Interviewer: The target is methylated-DNA--protein-cysteine methyltransferase from Collinsella, with this sequence: MITKSYRSPLGMITLAADARGLTGLWFEGQAHYGATLDGEGVPNGLGSASAVLDYTWAWLDTFFAGRAPAYTPPLHLIGTPFQLEVWGVLQGVPRGSTVTYSWVADEICRRRLAAGDERSTSPRAVGGAVGRNPVSIIVPCHRVVGANGALTGYAGGLDRKKWLLDVEKRFCNDAGARL

The starting minibinder is: QNYNKILRKITEKELREFIRDFLKKNPGATLSEVWSALSKEYGIELTSDDKAMVAQMYFEFLA

The two are predicted to dock like this:
């Protein structure tokens, strides 16, 4: 697993990738910083890992220039089966939208039922997984909010959460203005 | 504004052909080397949107 530092308007970001994809994107000082760095990753194919980091760098340049990136770098999300379910739901939440922790819990239950699994989950359990998202921004845990839109928490801090949500609303307003 | 400067020079089809041919001639070429080759060939500085589009094609070719 290899790393690269990106200077952003929100402070320094550490990127991590292996041959399968991006394994980490962390703001300096965030909760659970570097959680996936303890593993070796997939050591073969360091050229692919470097390409993932270069791709992510270009993605961040577009994002922080105030534009919506058209493509997503390959991701290699490392976590528990439950964490992977939660992060999978988050990847479907569009820019300029927010969802509640309850909505994510309900969506997980809906997906499980469609696969023949009747096990339920809770907003509290979802919140734990959301806070452990290893790939900030690209896996959009900042789009998960409390009831009535409350910004209840964010691993990178509430100032960064608000900034990200505000920027993404501008992407949508800009797109709407073109119609 | 059109943020894909490369598409002002060539079509998407021609871009895919360039990348495919370059990778055949240069086995193991990095994404950075592909970006550099495109910049030199068409005399442009790739935007971040160009780089992301080329990166997507690069990974599609490797799959």
């Amino acid at each position: 697993m290899i790393t690269k530092s990106y200077r952003s308007p929100l402070g320094m970001i550490t990127l991590a990738a292996d041959a399968r994809g991006l394994t980490g994107l962390w703001f300096e000082g965030q909760a659970h910083y570097g959680a996936t760095l303890d593993g070796e990753g997939v050591p073969n194919g360091l050229g692919s890992a470097s390409a993932v980091l270069d791709y992510t760098w270009a993605w961040l340049d577009t994002f922080f220039a105030g534009r919506a990136p058209a493509y997503t770098p390959p991701l290699h999300l490392i976590g528990t089966p439950f964490q992977l379910e939660v992060w999978g739901v988050l990847q479907g939440v569009p820019r300029g939208s927010t969802v509640t922790y309850s909505w994510v819990a309900d969506e997980i239950c809906r997906r499980r039922l469609a696969a023949g699994d009747e096990r339920s989950t809770s907003p509290r359990a979802v919140g734990g997984a959301v806070g452990r998202n290893p790939v900030s921004i690209i896996v959009p845990c900042h789009r998960v909010v409390g009831a009535n839109g409350a910004l209840t928490g964010y691993a990178g801090g509430l100032d960064r959460k608000k900034w990200l949500l505000d920027v993404e609303k501008r992407f949508c307003n800009d797109a709407g203005a073109r119609l | 504004q059109n943020y894909n400067k490369i598409l002002r020079k060539i079509t998407e089809k021609e871009l895919r052909e360039f990348i495919r041919d370059f990778l055949k001639k240069n086995p193991g070429a990095t994404l950075s080397e592909v970006w550099s080759a495109l910049s030199k060939e068409y005399g442009i500085e790739l935007t971040s949107d160009d780089k992301a589009m080329v990166a997507q094609m690069y990974f599609e070719f490797l799959a």

Designer: Every structure and binding effect here is computed, not measured.

Interviewer: The first variant is Y3F+K51L+Q56R. The binder's Tyr3 rests against target Arg67, its Lys51 grazes target Ala58, and its Gln56 hydrogen-bonds to target Tyr55 while touching Tyr71. Do the replacements help or hurt?

Designer: They hurt predicted binding, and the variant cannot be placed reliably on the target. Arginine may be unable to reproduce the glutamine's hydrogen bond, but no single replacement can be blamed.

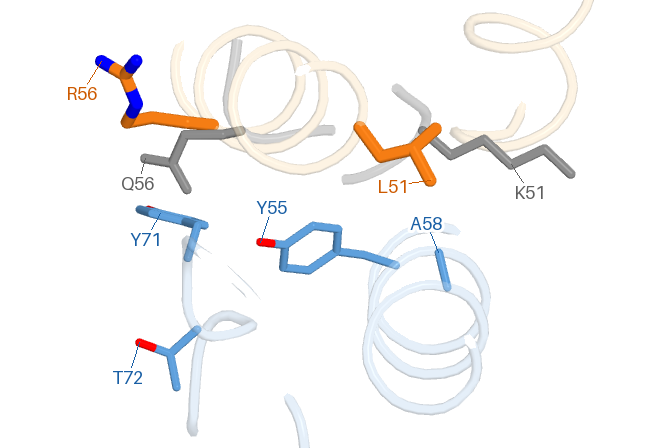
Q56R and K51L near target Tyr55, Ala58 and Tyr71, with old side chains gray, new ones orange and target residues blue. The close-ups each come from a single predicted structure, whose polar contacts are dashed; some don't hold up in repeat predictions, and the text doesn't count them.

Interviewer: A55V+Q56N+Y58F changes the binder's Ala55 and Gln56, both against target Tyr55, and its Tyr58, which brushes target Ala51. Claim: this variant and the starting design bind about equally. True or false?

Designer: False; it is predicted to bind worse, with an uncertain placement. Valine adds bulk beside the target's ring and asparagine shortens the amide's reach. Either could matter, as could the lost hydroxyl.

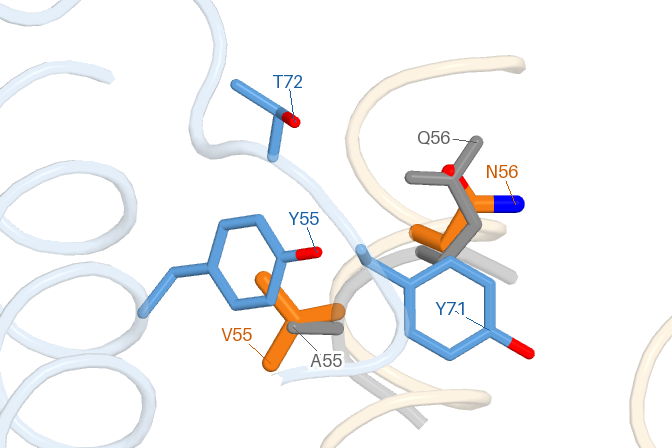
Q56N and A55V with target Tyr55, Tyr71 and Thr72.

Interviewer: Can you tell me whether A55Q, replacing only the binder alanine against target Tyr55, improves or worsens binding?

Designer: It worsens predicted binding, and no dependable binding arrangement emerges. The alanine's methyl probably lets the binder's fourth helix lie close to the ring, leaving little room for glutamine.

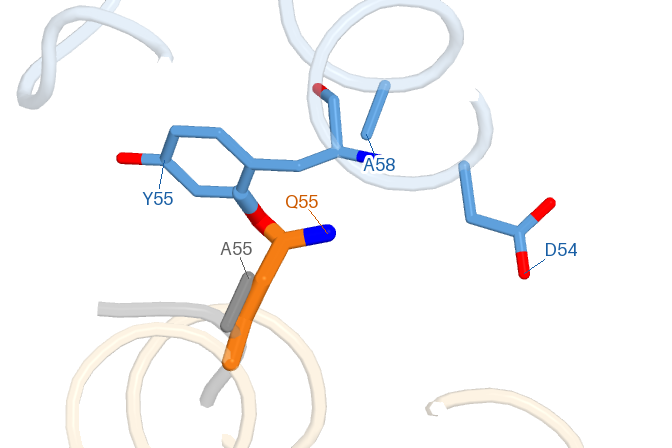
A55Q with target Asp54, Tyr55 and Ala58.

Interviewer: The binder's Ser48, also in that helix, touches target Asp61 and hydrogen-bonds to Thr62. Does S48H confer improved recognition?

Designer: No, predicted recognition worsens, and the binder's position is in doubt. Histidine can form hydrogen bonds too, but its ring may not fit where a small hydroxyl does.

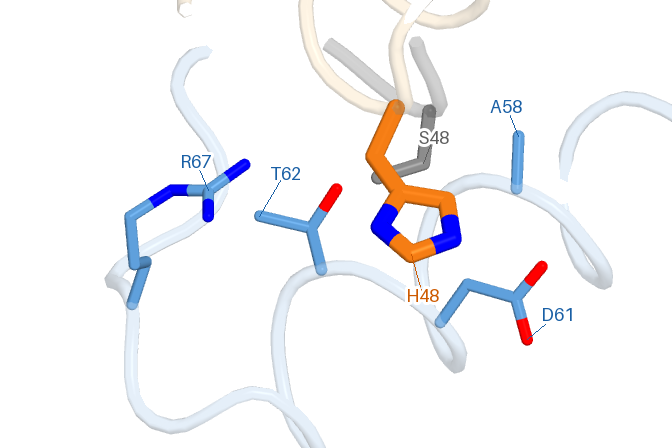
S48H with target Asp61, Thr62 and Arg67.

Interviewer: The binder's Phe59 lies against target Ala51, Val52, Tyr55 and Pro74. Is F59Q likely to be harmful to binding?

Designer: Yes, likely harmful, with no trustworthy modelled complex. That patch is largely nonpolar, so an amide would presumably give up water without finding good partners.

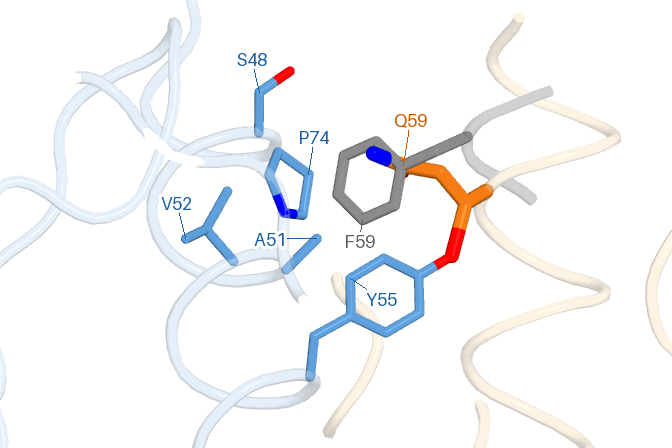
F59Q with target Ala51, Val52, Tyr55 and Pro74.

Interviewer: Does F59L, at the same binder position and facing the same patch, help or hurt?

Designer: It helps predicted binding greatly, making this the best design so far. Leucine keeps target Ala51, Tyr55 and Pro74, though not Val52. The binder's Ala52 and Gln56 now press on target Tyr55, and its Tyr58 on target Ala51. A smaller side chain that is still hydrophobic may let the whole helix settle closer.

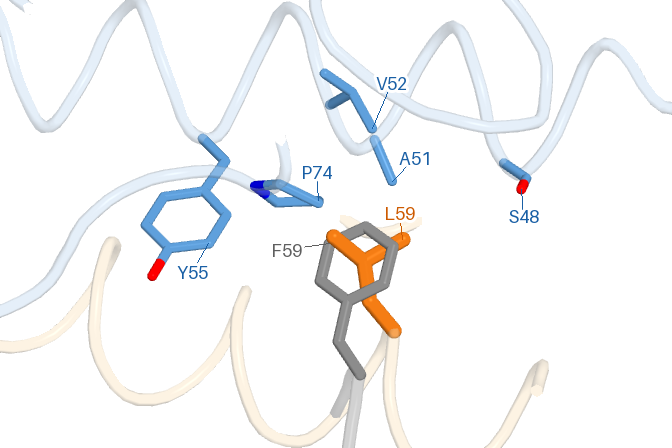
F59L with target Ala51, Val52, Tyr55 and Pro74.

Interviewer: With F59L carried forward, A55T replaces the binder alanine touching target Tyr55. Claim: this variant and the best design so far bind about equally. True or false?

Designer: False; predicted binding is much worse, and the placement is unreliable. Even threonine seems too big here. Together with the glutamine result, that suggests a tight space, although the polarity of both could also contribute.

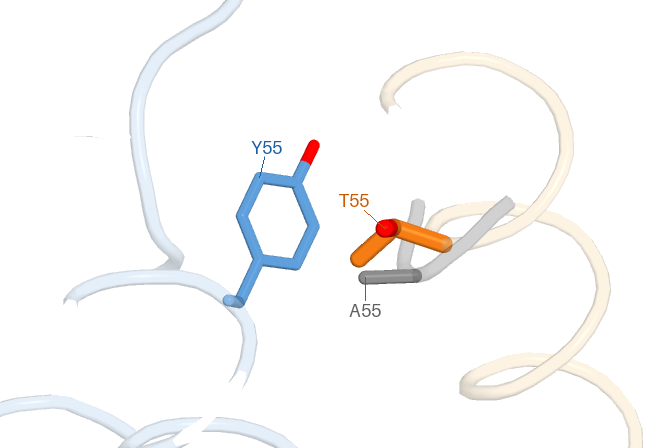
A55T beside target Tyr55.

Interviewer: The binder's Leu31, in its third helix, sits against target Ala51. Can you tell me whether L31M improves or worsens binding?

Designer: It worsens predicted binding sharply, leaving no convincing fit. Methionine is also hydrophobic, so leucine's branched, less flexible shape may be what counts.

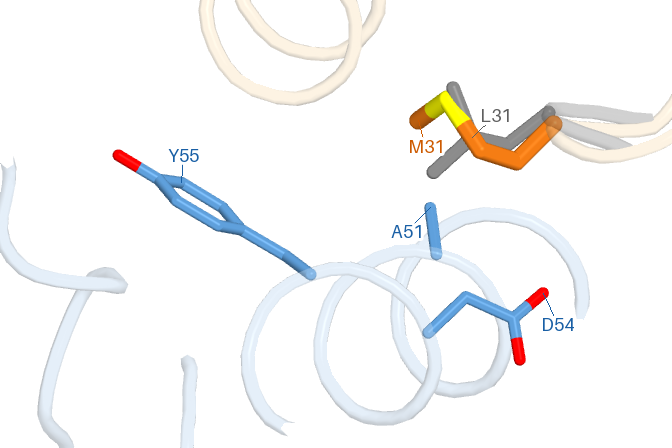
L31M, laid onto the earlier design's pose, with target Ala51, Asp54 and Tyr55.

Interviewer: Y3H+L31H+D49T changes the binder's Tyr3, against target Arg67, its Leu31, against target Ala51, and its Asp49, which forms a salt bridge with Arg67. Does it confer improved recognition?

Designer: No, predicted recognition is far worse, and the complex is uncertain. The variant removes the charge that pairs with Arg67 and puts a polar ring at a nonpolar contact. Both are plausible costs, but the three replacements cannot be separated.

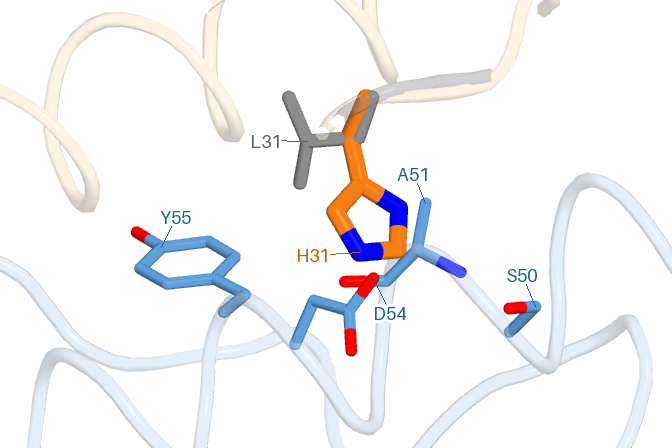
L31H, laid onto the earlier design's pose, with target Ala51, Asp54 and Tyr55.

Interviewer: The binder's Phe18, Ser32 and Ser36 make no lasting contact with the target. Is F18Y+S32R+S36A likely to be harmful?

Designer: No, likely beneficial, and it becomes the best design so far. The binder's Arg32 lies against target Asp54 and forms a salt bridge with it, despite the like charge of target Lys4 nearby. Its Tyr18 and Ala36 still have no regular contact. The bridge is a tempting explanation, but alanine might also steady the helix, and no variant isolates either effect.

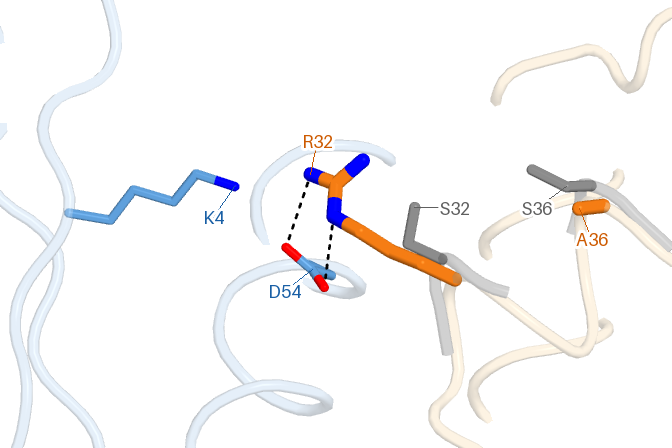
S32R and S36A with target Lys4 and Asp54.

Interviewer: Those replacements join F59L. The binder's Lys51 only grazes target Ala58. Does K51M help or hurt?

Designer: It hurts predicted binding badly. Methionine grazes Ala58 just as lysine does, so the contacts do not explain the loss.

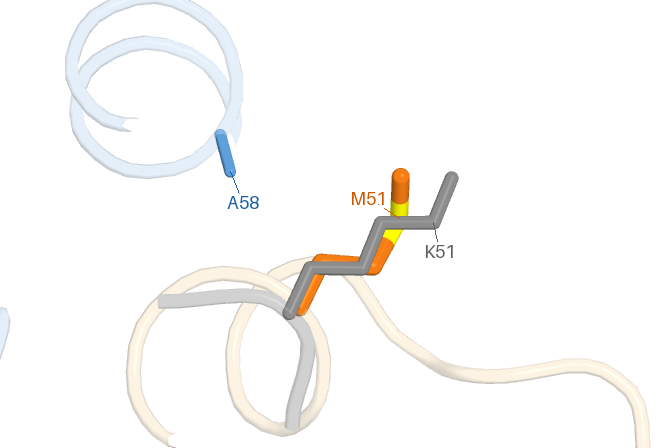
K51M beside target Ala58.

Interviewer: The binder's Met53 rests on target Tyr71. Claim: the M53L variant and the best design so far bind about equally. True or false?

Designer: True, about equally in the prediction, so methionine stays. Leucine touches the same ring, which suggests that either nonpolar shape serves.

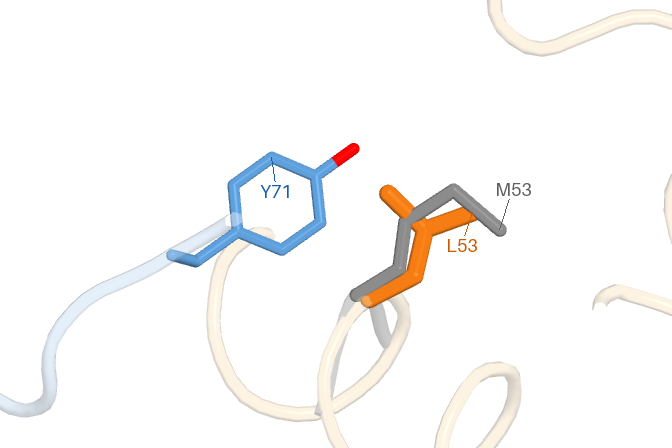
M53L beside target Tyr71.

Interviewer: The binder's Glu12, in its second helix, just reaches target Tyr71. Can you tell me whether E12R improves or worsens binding?

Designer: Neither; it looks neutral in the prediction and is not kept. Arginine gains a hydrogen bond to Tyr71, but such a bond may do little more than replace one with water.

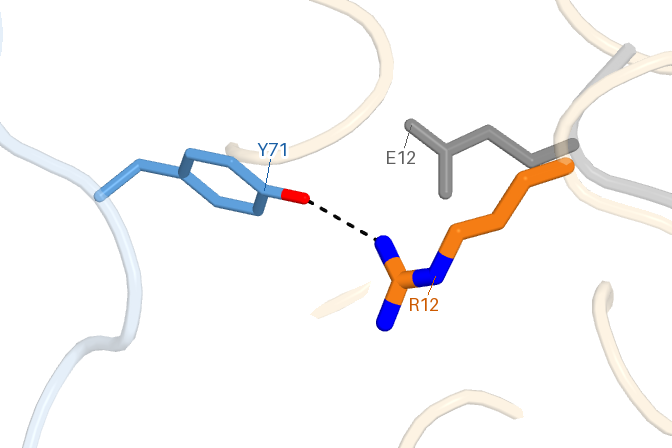
E12R beside target Tyr71.

Interviewer: In the best design so far, the binder's Leu59 touches target Ala51, Val52, Tyr55 and Pro74. Does L59I confer improved recognition?

Designer: No, predicted recognition worsens greatly. Isoleucine touches the same residues, so the contacts give no reason. It branches closer to the backbone, which may suit the helix or the patch less well. Given phenylalanine and glutamine too, this position seems to need both nonpolar character and a particular shape.

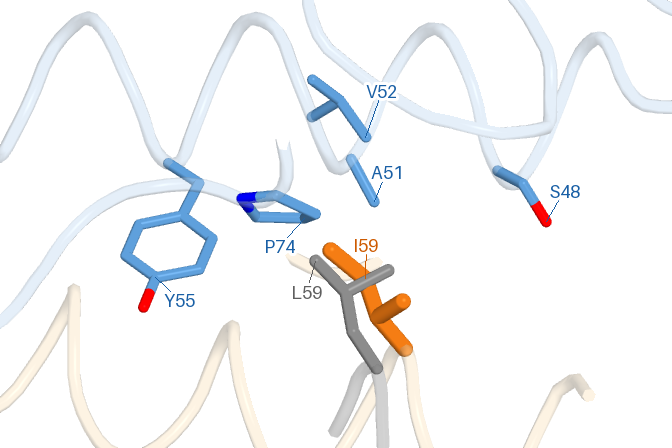
L59I with target Ala51, Val52, Tyr55 and Pro74.

Interviewer: The binder's Tyr3, in a loop, lies against target Arg67. Is Y3F alone likely to be harmful?

Designer: No, likely neutral, and tyrosine stays. Phenylalanine keeps the contact, so the hydroxyl seems dispensable. That hints that the first variant's loss comes from its other replacements, though it starts from a different design.

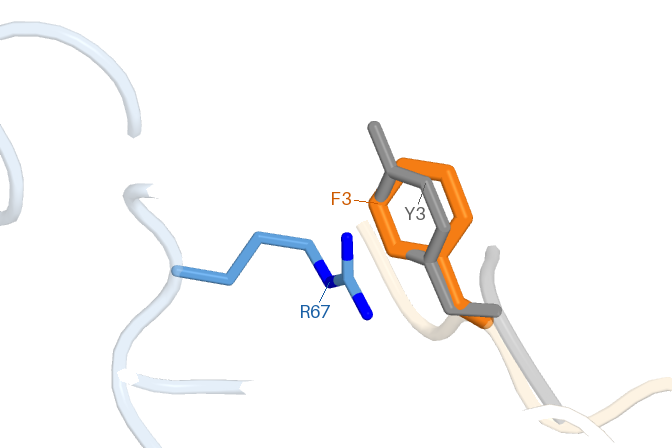
Y3F beside target Arg67.

Interviewer: The binder's Asp49 hydrogen-bonds to target Thr62 and forms the salt bridge with Arg67. Does D49Q help or hurt?

Designer: It hurts predicted binding severely, and the binder has no reliable placement. Glutamine is longer and uncharged, so it cannot make the bridge. The short acidic side chain is probably an anchor, consistent with the poor result for the variant containing D49T.

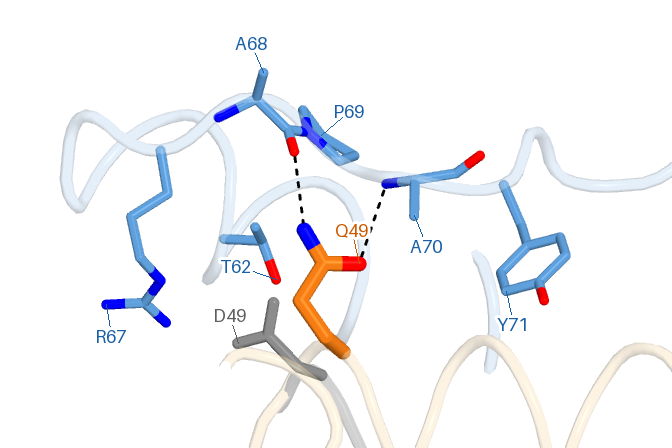
D49Q with target Thr62, Arg67 and Tyr71.

Interviewer: R32Q+A52F+Q56I changes the binder's Arg32, paired with target Asp54 near Lys4, its Ala52, against target Tyr55, and its Gln56, which hydrogen-bonds to Tyr55 and touches both that ring and Tyr71. Claim: this variant and the best design so far bind about equally. True or false?

Designer: False; it is predicted to bind far worse, without a credible complex. It gives up the side chains behind a salt bridge and a hydrogen bond, and adds a large ring where there may be little space. Any of these could be responsible.

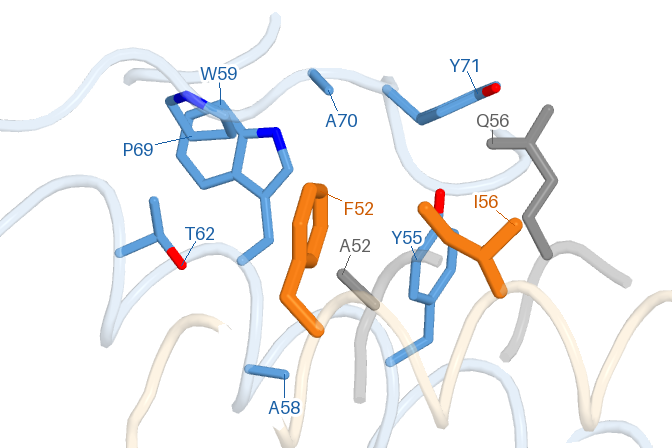
A52F and Q56I with target Tyr55, Ala58, Trp59 and Tyr71.

Interviewer: Can you tell me whether A52V, replacing only the binder's Ala52 against target Tyr55, improves or worsens binding?

Designer: It improves predicted binding and is kept. Valine retains target Tyr55 and also reaches Ala58, Trp59 and Tyr71. The binder's Leu31 gains contact with target Tyr55, its Trp35 with target Ala58, and its Ser48 with target Asp61. Valine probably fills a hollow that alanine leaves partly empty.

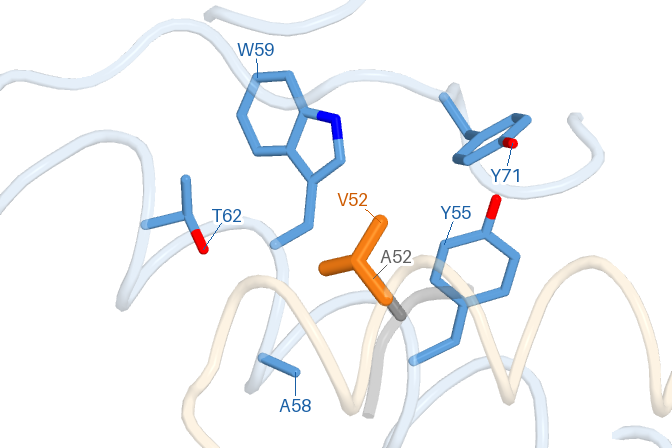
A52V with target Tyr55, Ala58, Trp59 and Tyr71.

Interviewer: Which design is best overall?

Designer: That last variant, carrying F18Y+S32R+S36A+A52V+F59L. It is predicted to bind far better than the starting design, and its interface is modelled with confidence. Its sequence is: QNYNKILRKITEKELREYIRDFLKKNPGATLREVWAALSKEYGIELTSDDKVMVAQMYLEFLA

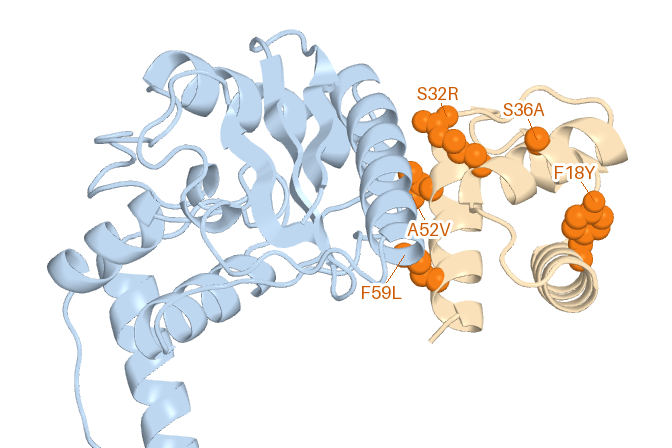
The final complex, with the target pale blue, the binder pale orange and the side chains that differ from the start as orange spheres.

Interviewer: What does this target want from a binder?

Designer: The predictions favor a closely fitted helix around target Tyr55. On the binder, they favor leucine at 59 against target Tyr55 and Pro74, valine at 52 reaching target Ala58, Trp59 and Tyr71, and a small alanine at 55. Binder Gln56 hydrogen-bonds to Tyr55, and every variant replacing it fares worse, though always with other replacements present. The binder's Leu31, Trp35 and Tyr58 extend the packing along the target's helix.

For polar contacts, they favor binder Asp49 paired with target Arg67, and a small Ser48 hydrogen-bonding to target Thr62 and Arg67. Binder Arg32 opposite target Asp54 looks useful, although its own contribution is unproven. There is some freedom at binder positions 3, 12 and 53, where phenylalanine, arginine and leucine respectively make little difference.

The predictions argue against enlarging binder positions 48 or 55, removing the charge at 49 or 51, or making 59 polar. They also warn against treating hydrophobic residues as interchangeable: methionine at 31, and isoleucine or phenylalanine at 59, all fall well short of leucine.